# A nanobody against ArsD, edit by edit

One helical leucine stood out on ArsD, an arsenical resistance operon repressor from Lacticaseibacillus manihotivorans: the starting nanobody reached it with CDR1, CDR3 and its framework together.

Target: MKIVSCVPPEEKSPDWPLFQLLATNGAIPSVEFEAIVIRDRNDILRIPNAQVRFEAVHDGLDGFPIVLVDGVIKTRGRLLTGAEYEDLIDGLSIQGA

Starting nanobody: QVQLVEYGGGSVQAGGYLRLSCVASGSISSFHTVGWYRQAPGKERELVASILNTGNTNYADSVKGRFTISRDNAKNTVYLQMNSLKPEDTAVYYCAALKIVGGFYLYWGQGTQVTVSS

Predicted complex (target, then binder):
């Protein structure tokens, strides 16, 4: 599973520090985390969802942050909460058995 | 319930050193990850260093080679050794601890001021 958080510069959500600690290398081995801090067009091109890239180019960043789980939009206008991480990652705990 | 308290902040001249401590009221070995954040006036809180329960560490580029995070589970304490301090290191430093058992929860300390004078 890959969780990508697409954020405007200087993201202020209290959930941003939670994402940053989870994204530490090896913190959650079954999950890849990536932050895309959108400053320019090269950052937009890294976003793994065509609709989200289109929105960033044409509508600007008003609808951000946007979180993608395996390339699919999970949230708009906010980051994932701790409870949402629990739901996603607990769902994976049985797959490696 | 978990409480985190930071110690060791203060004022120092550029090129000096400080050691911060983050003391936990519960067992620090129960935390998945412990991190140090800092926030300068008018700026966003940024992750400076983290240490996993496995012992793996990570550092912001701005502090690599100067700062060292470590943990002492017997004392329920995480340390941040800060060497070669610069005026741009001036900030309030916060300890944060992540539990992932029974939910993903981040616990914060109150912060300690570090001031580096040129």
């Amino acid at each position: 599973m890959k969780i990508v958080s697409c954020v405007p510069p200087e993201e202020k959500s209290p959930d941003w520090p939670l994402f940053q600690l989870l994204a530490t290398n090896g913190a959650i081995p079954s999950v890849e985390f990536e932050a895309i801090v959108i400053r320019d067009r090269n950052d937009i091109l890294r976003i793994p969802n065509a609709q989200v890239r289109f929105e960033a180019v044409h509508d600007g960043l008003d609808g951000f942050p946007i979180v993608l789980v395996d390339g699919v939009i999970k949230t708009r206008g906010r980051l994932l909460t701790g409870a949402e991480y629990e739901d996603l990652i607990d769902g994976l705990s049985i797959q490696g058995a | 319930q978990v409480q985190l308290v930071e110690y060791g902040g203060g004022s120092v001249q550029a090129g000096g050193y400080l050691r911060l401590s983050c003391v936990a009221s519960g067992s620090i070995s129960s935390f998945h990850t412990v991190g140090w954040y800092r926030q300068a006036p008018g700026k966003e809180r940024e992750l400076v260093a983290s240490i996993l329960n496995t012992g793996n560490t990570n550092y912001a580029d701005s502090v690599k080679g100067r700062f060292t995070i470590s943990r002492d589970n017997a004392k329920n304490t995480v340390y941040l050794q800060m060497n070669s301090l610069k005026p741009e290191d001036t900030a309030v430093y916060y300890c944060a601890a992540l539990k992932i058992v029974g939910g993903f929860y981040l616990y914060w300390g109150q912060g300690t001021q570090v001031t580096v004078s040129s």

That leucine, target L21, met binder T33, Y37, L47 and L98. Nearby, binder F104 occupied a largely hydrophobic pocket formed by target L22, I28, G82, Y85, E86 and I89.

All structures and outcomes here came from computation, not experiment. Numbering is sequential along each chain, not by antibody convention. Each mutant was made from the reference, the best nanobody so far.

## Mutant 1

The edits were L to H at position 52, which touched target T24, G26 and A27, and F to N at position 104, in the pocket. The pair was predicted to be very harmful. No reliable pose emerged, perhaps because a small amide could not replace a buried ring.

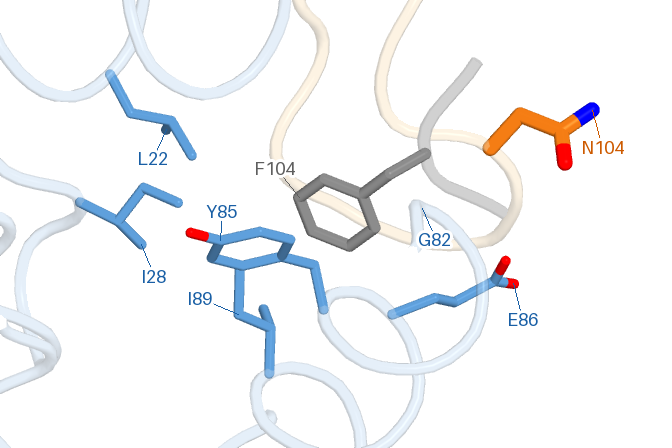
F to N at position 104 beside target L22, Y85 and I89, with the old side chain gray, the new orange and the target blue. Here and below, any dashes link polar atoms that lie close in one sampled model; a bond that most other predictions lack is treated as absent in the text.

## Mutant 2

Two CDR1 residues without steady target contacts changed: F to R at position 31 and V to I at position 34. This mutant was predicted to bind better and became the reference. Neither new residue held a contact, but binder F104 gained a backbone hydrogen bond with target G82, while binder H32 left target A27. The benefit was probably indirect.

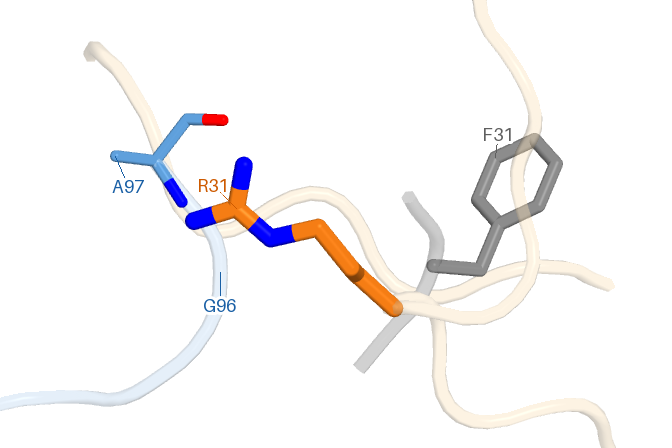
F to R at position 31 with target G96 and A97, the old binder overlaid on the new pose.

## Mutant 3

Next came R to M at position 31, G to E at position 35 and G to Y at position 102. The glycines grazed target L21 and E86, respectively. Predicted binding was far worse, with no dependable pose. Either glycine's replacement may have lacked room.

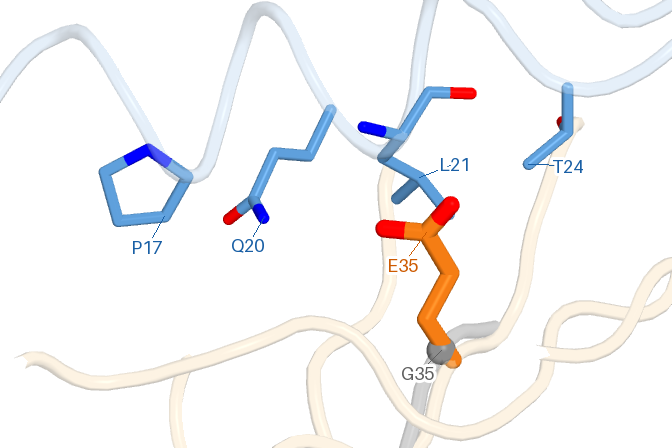
G to E at position 35, overlaid on the earlier pose near target Q20 and L21.

## Mutant 4

T to D at position 54, which had no steady contact, accompanied F to L at position 104, in the pocket. Together they were predicted to be very harmful. Binder L104 kept the backbone bond to target G82 but lost target I28 and E86, suggesting that leucine filled the pocket less well. The new charge may also have mattered.

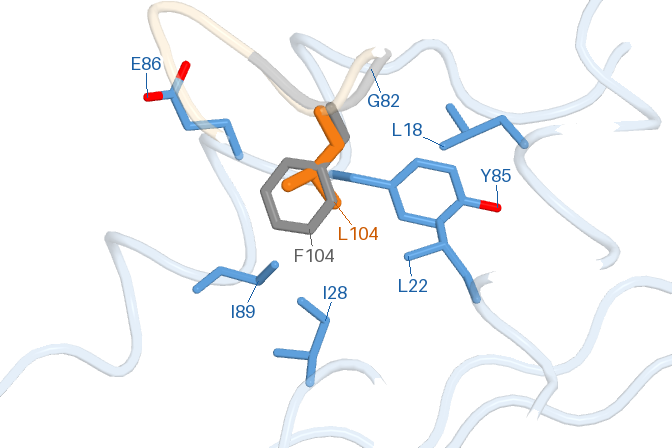
F to L at position 104 among target L22, I28, Y85 and E86.

## Mutant 5

This mutant combined T to V at position 33, against target L21, T to P at position 54, off the interface, and F to Y at position 104, in the pocket. The combination was predicted to be helpful, and all three edits entered the reference.

Binder Y104 kept most pocket contacts, lost target L18 and I28, and hydrogen-bonded to target D90. Binder V33 offered target L21 a wholly nonpolar neighbour, while P54 made no steady contact. Elsewhere, binder Y37 gained a hydrogen bond to target Q20, and binder N56 one to the backbone of target N25. The tyrosine hydroxyl plausibly contributed, though no edit was tested alone.

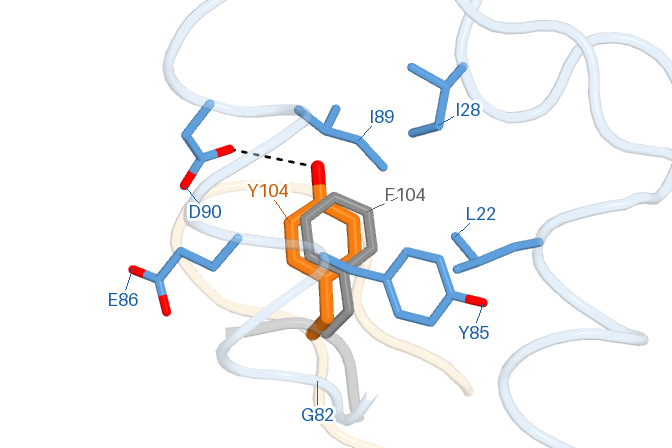
F to Y at position 104 among target L22, Y85, I89 and D90.

## Mutant 6

The edits were N to Y at position 56, Y to R at position 104 and L to F at position 106. The old residues met target N25, the pocket and target P17, respectively. The mutant was predicted to bind far worse and had no trustworthy pose. Burying arginine's charge may have been costly.

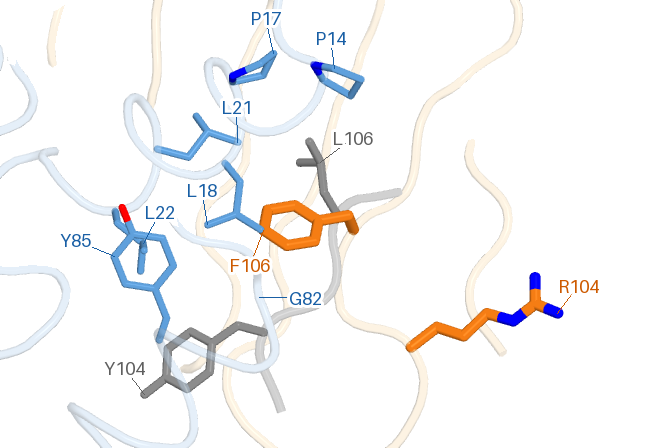
Y to R at position 104 and L to F at position 106, overlaid on the earlier pose near target P17 and Y85.

## Mutant 7

G to N at position 35, N to E at position 56 and I to L at position 100 altered the neighbours of target L21, N25 and I28, respectively. Modelled binding was much worse. The pose was uncertain, leaving crowding at position 35 as one possible cause.

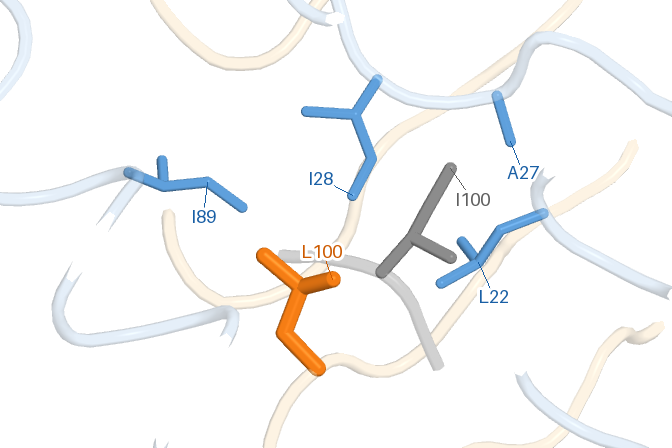
I to L at position 100 near target A27 and I28.

## Mutant 8

N to P at position 56 replaced the partner of target N25, and L to I at position 98 changed a residue resting against target L18, L21 and L22. These edits were predicted to be very harmful. No clear pose formed. Proline lacks asparagine's hydrogen-bonding amide, and isoleucine's earlier branching may have fitted poorly.

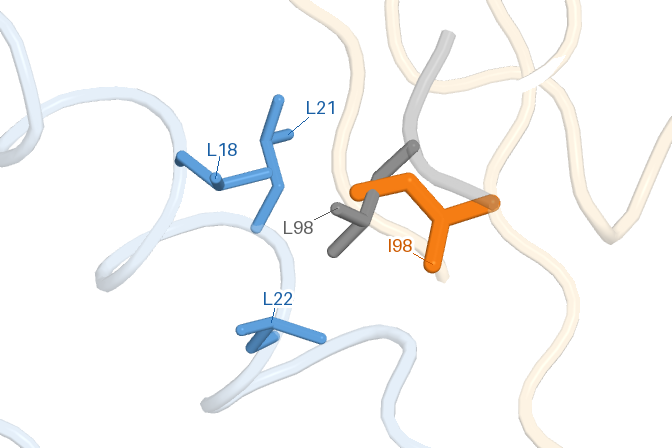
L to I at position 98 beside target L18, L21 and L22.

## Mutant 9

G to R at position 35, close to target L21, joined N to Y at position 56, bonded to target N25. The prediction was for far worse binding, without a settled pose. Arginine was possibly too bulky for the glycine's place.

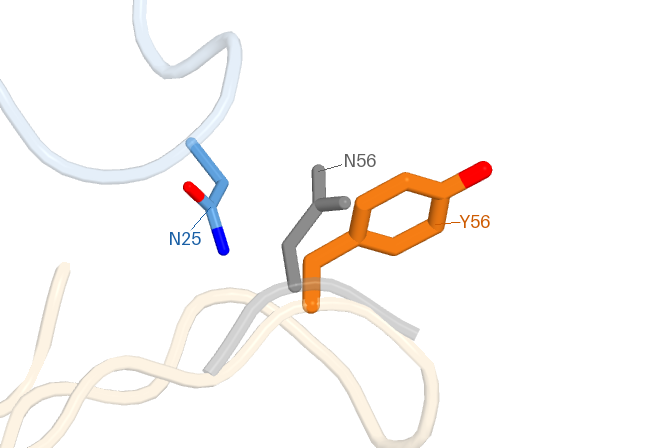
N to Y at position 56, overlaid on the earlier pose beside target N25.

## Mutant 10

L to F at position 98, on the target's three leucines, came with L to F at position 52 and G to T at position 102, both only brushing the target. The set was predicted to be strongly harmful. No reliable contacts emerged, though a ring may have crowded the leucines.

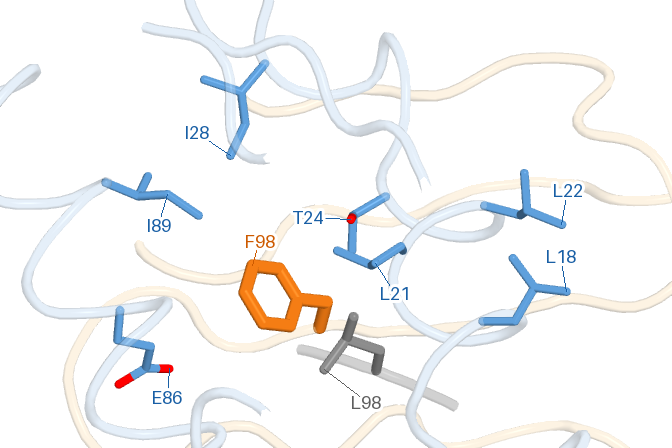
L to F at position 98 near target L18, L21 and L22.

## Mutant 11

In CDR1, the edits were R to L at position 31, without a steady partner, and V to N at position 33, against target L21. This nanobody was predicted to bind much worse and could not be placed confidently. An amide probably suited that leucine less than branched threonine or valine did.

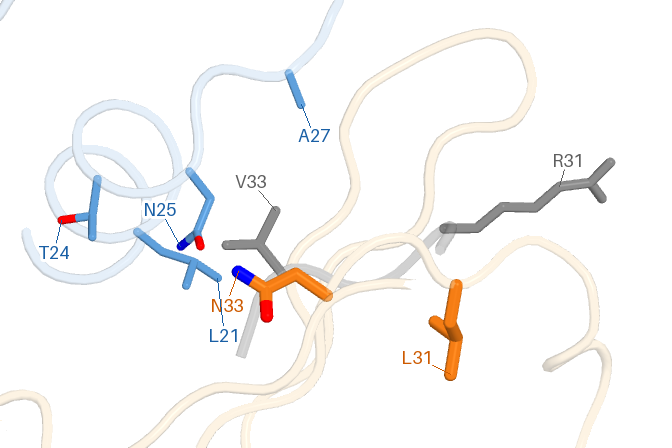
V to N at position 33 and R to L at position 31, with target L21 and A27.

## Mutant 12

CDR3 received G to L at position 102, G to M at position 103 and L to F at position 106. Both glycines skimmed target E86, and the leucine touched target P17. Predicted binding was far worse, and the pose unresolved. The loop may have needed glycine's flexibility.

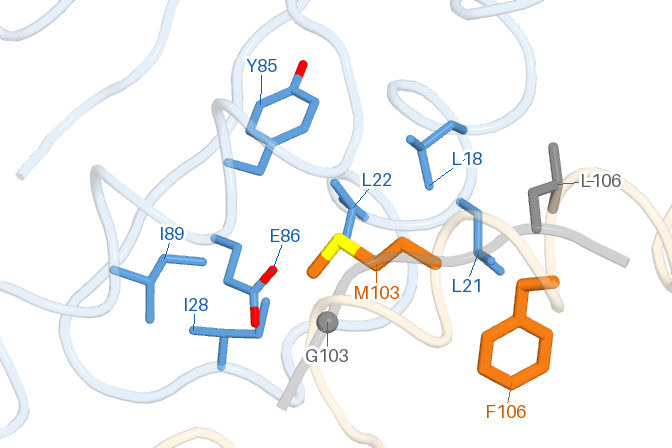
L to F at position 106 and G to M at position 103, with target L18 and E86.

## Mutant 13

N to I at position 58, against target T24, was paired with Y to W at position 104, in the pocket. The pairing was predicted to be very harmful, yielding no convincing pose. Tryptophan's double ring may have been too large.

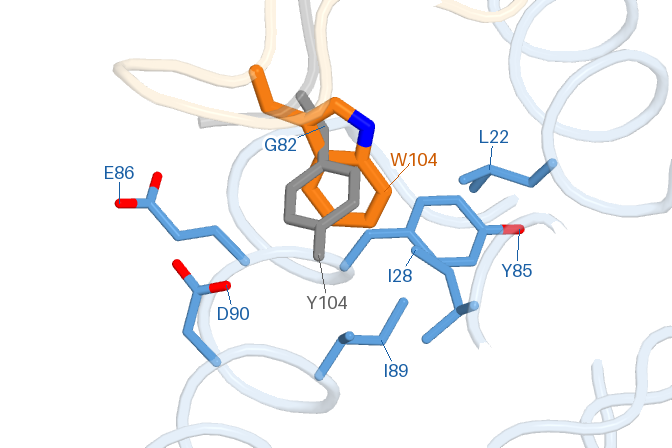
Y to W at position 104, overlaid on the earlier pose among target Y85, I89 and D90.

## Mutant 14

Y to A at position 104 and L to F at position 106 changed the pocket residue and a partner of target P17. Much worse binding was predicted. The pose was doubtful, but alanine would presumably have left the pocket mostly empty.

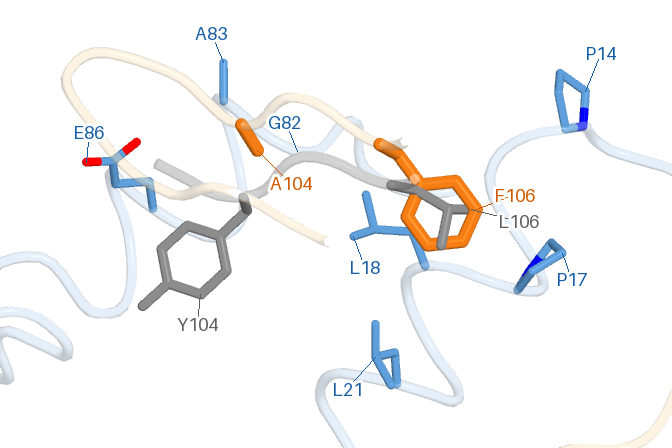
Y to A at position 104 and L to F at position 106, with target P17, G82 and E86.

## Mutant 15

L to N at position 52, lightly touching target G26 and A27, accompanied L to W at position 98, on the target's leucines. The edits were predicted to be highly harmful. With no firm pose, excess bulk at position 98 remained a plausible guess.

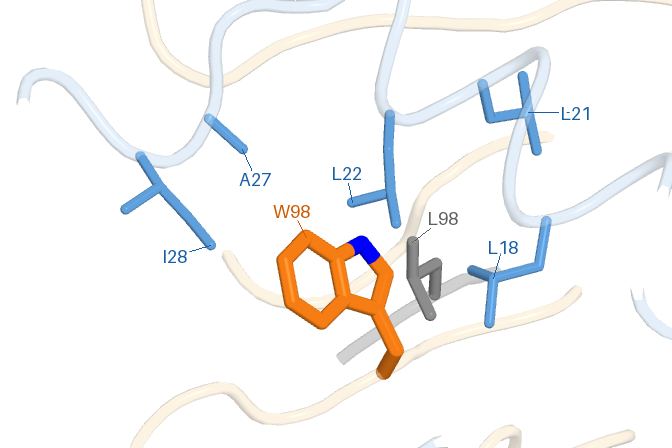
L to W at position 98 beside target L18, L21 and L22.

## Mutant 16

The edits were G to L at position 103, near target E86, Y to L at position 104, bonded to target D90, and L to Y at position 106, against target P17. Computed binding was far worse, with no secure pose. Losing the pocket's ring and hydroxyl may have contributed.

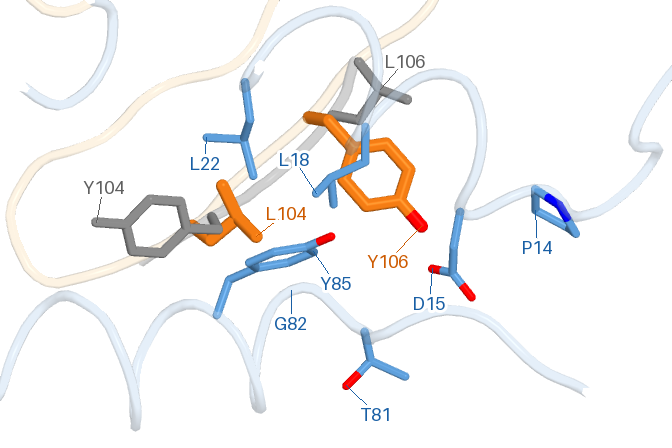
Y to L at position 104 and L to Y at position 106, overlaid on the earlier pose near target L18 and Y85.

## Mutant 17

V to E at position 33 and S to D at position 50, touching target L21 and T24 respectively, joined Y to W at position 104, in the pocket. The trio was predicted to be very harmful. Placement was unreliable, perhaps because two acids faced an uncharged surface.

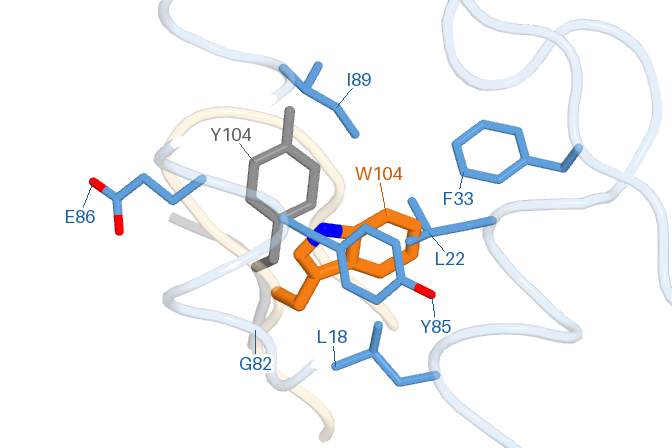
Y to W at position 104, overlaid on the earlier pose near target L22 and Y85.

## Mutant 18

This mutant carried G to E at position 35, by target L21, G to D at position 102, by target E86 and D90, and Y to R at position 104, in the pocket. It was predicted to bind far worse. No pose was dependable, though buried charge and repulsion between acids were possible causes.

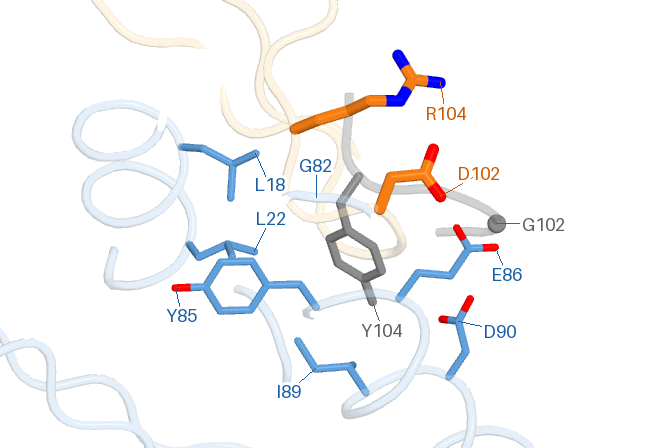
Y to R at position 104 and G to D at position 102, overlaid on the earlier pose near target E86 and D90.

## Mutant 19

L to F at position 98, on the target's leucines, came with Y to F at position 104, the partner of target D90. The pair was predicted to be very harmful and gave no reliable pose. Since earlier references accommodated F104, suspicion fell mainly on binder F98.

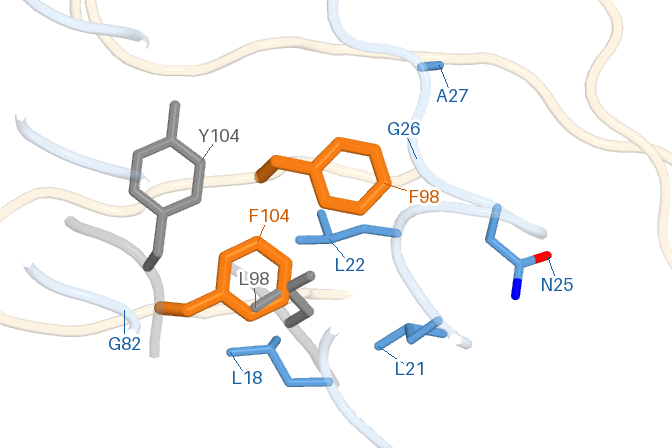
Y to F at position 104 and L to F at position 98, with target L21, L22 and G82.

## What ArsD asked of a binder

Mutant 5 was the best overall, with a confidently modelled interface and far better predicted binding than the start. It carried R31, V33, I34, P54 and Y104.

Final nanobody: QVQLVEYGGGSVQAGGYLRLSCVASGSISSRHVIGWYRQAPGKERELVASILNPGNTNYADSVKGRFTISRDNAKNTVYLQMNSLKPEDTAVYYCAALKIVGGYYLYWGQGTQVTVSS

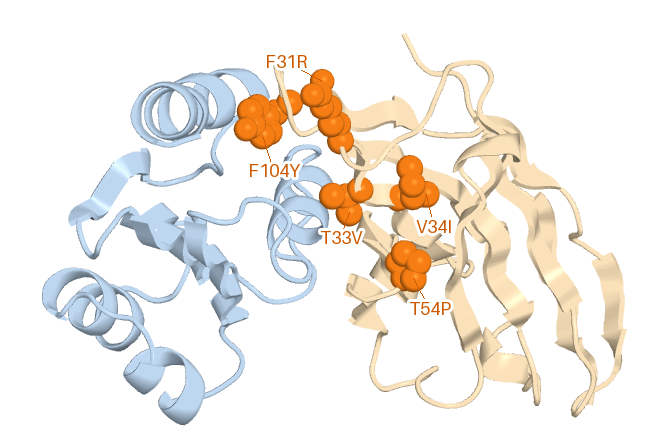
The final complex, with ArsD pale blue, the nanobody pale orange and side chains changed from the start as orange spheres.

The predictions favored a single aromatic ring at binder position 104, with tyrosine able to reach target D90. They also favored modest aliphatic side chains on the target's hydrophobic patch: binder V33 on L21, L98 on all three leucines, I100 on I28 and L106 on P17. Binder Y37 and N56 supplied hydrogen bonds around that core.

The warnings were less certain, because edits always came in groups. The predictions argued against small, charged or oversized residues at binder position 104, rings at 98 or 106, amides or acids at 33, and replacing N56 or the glycines at 35, 102 and 103.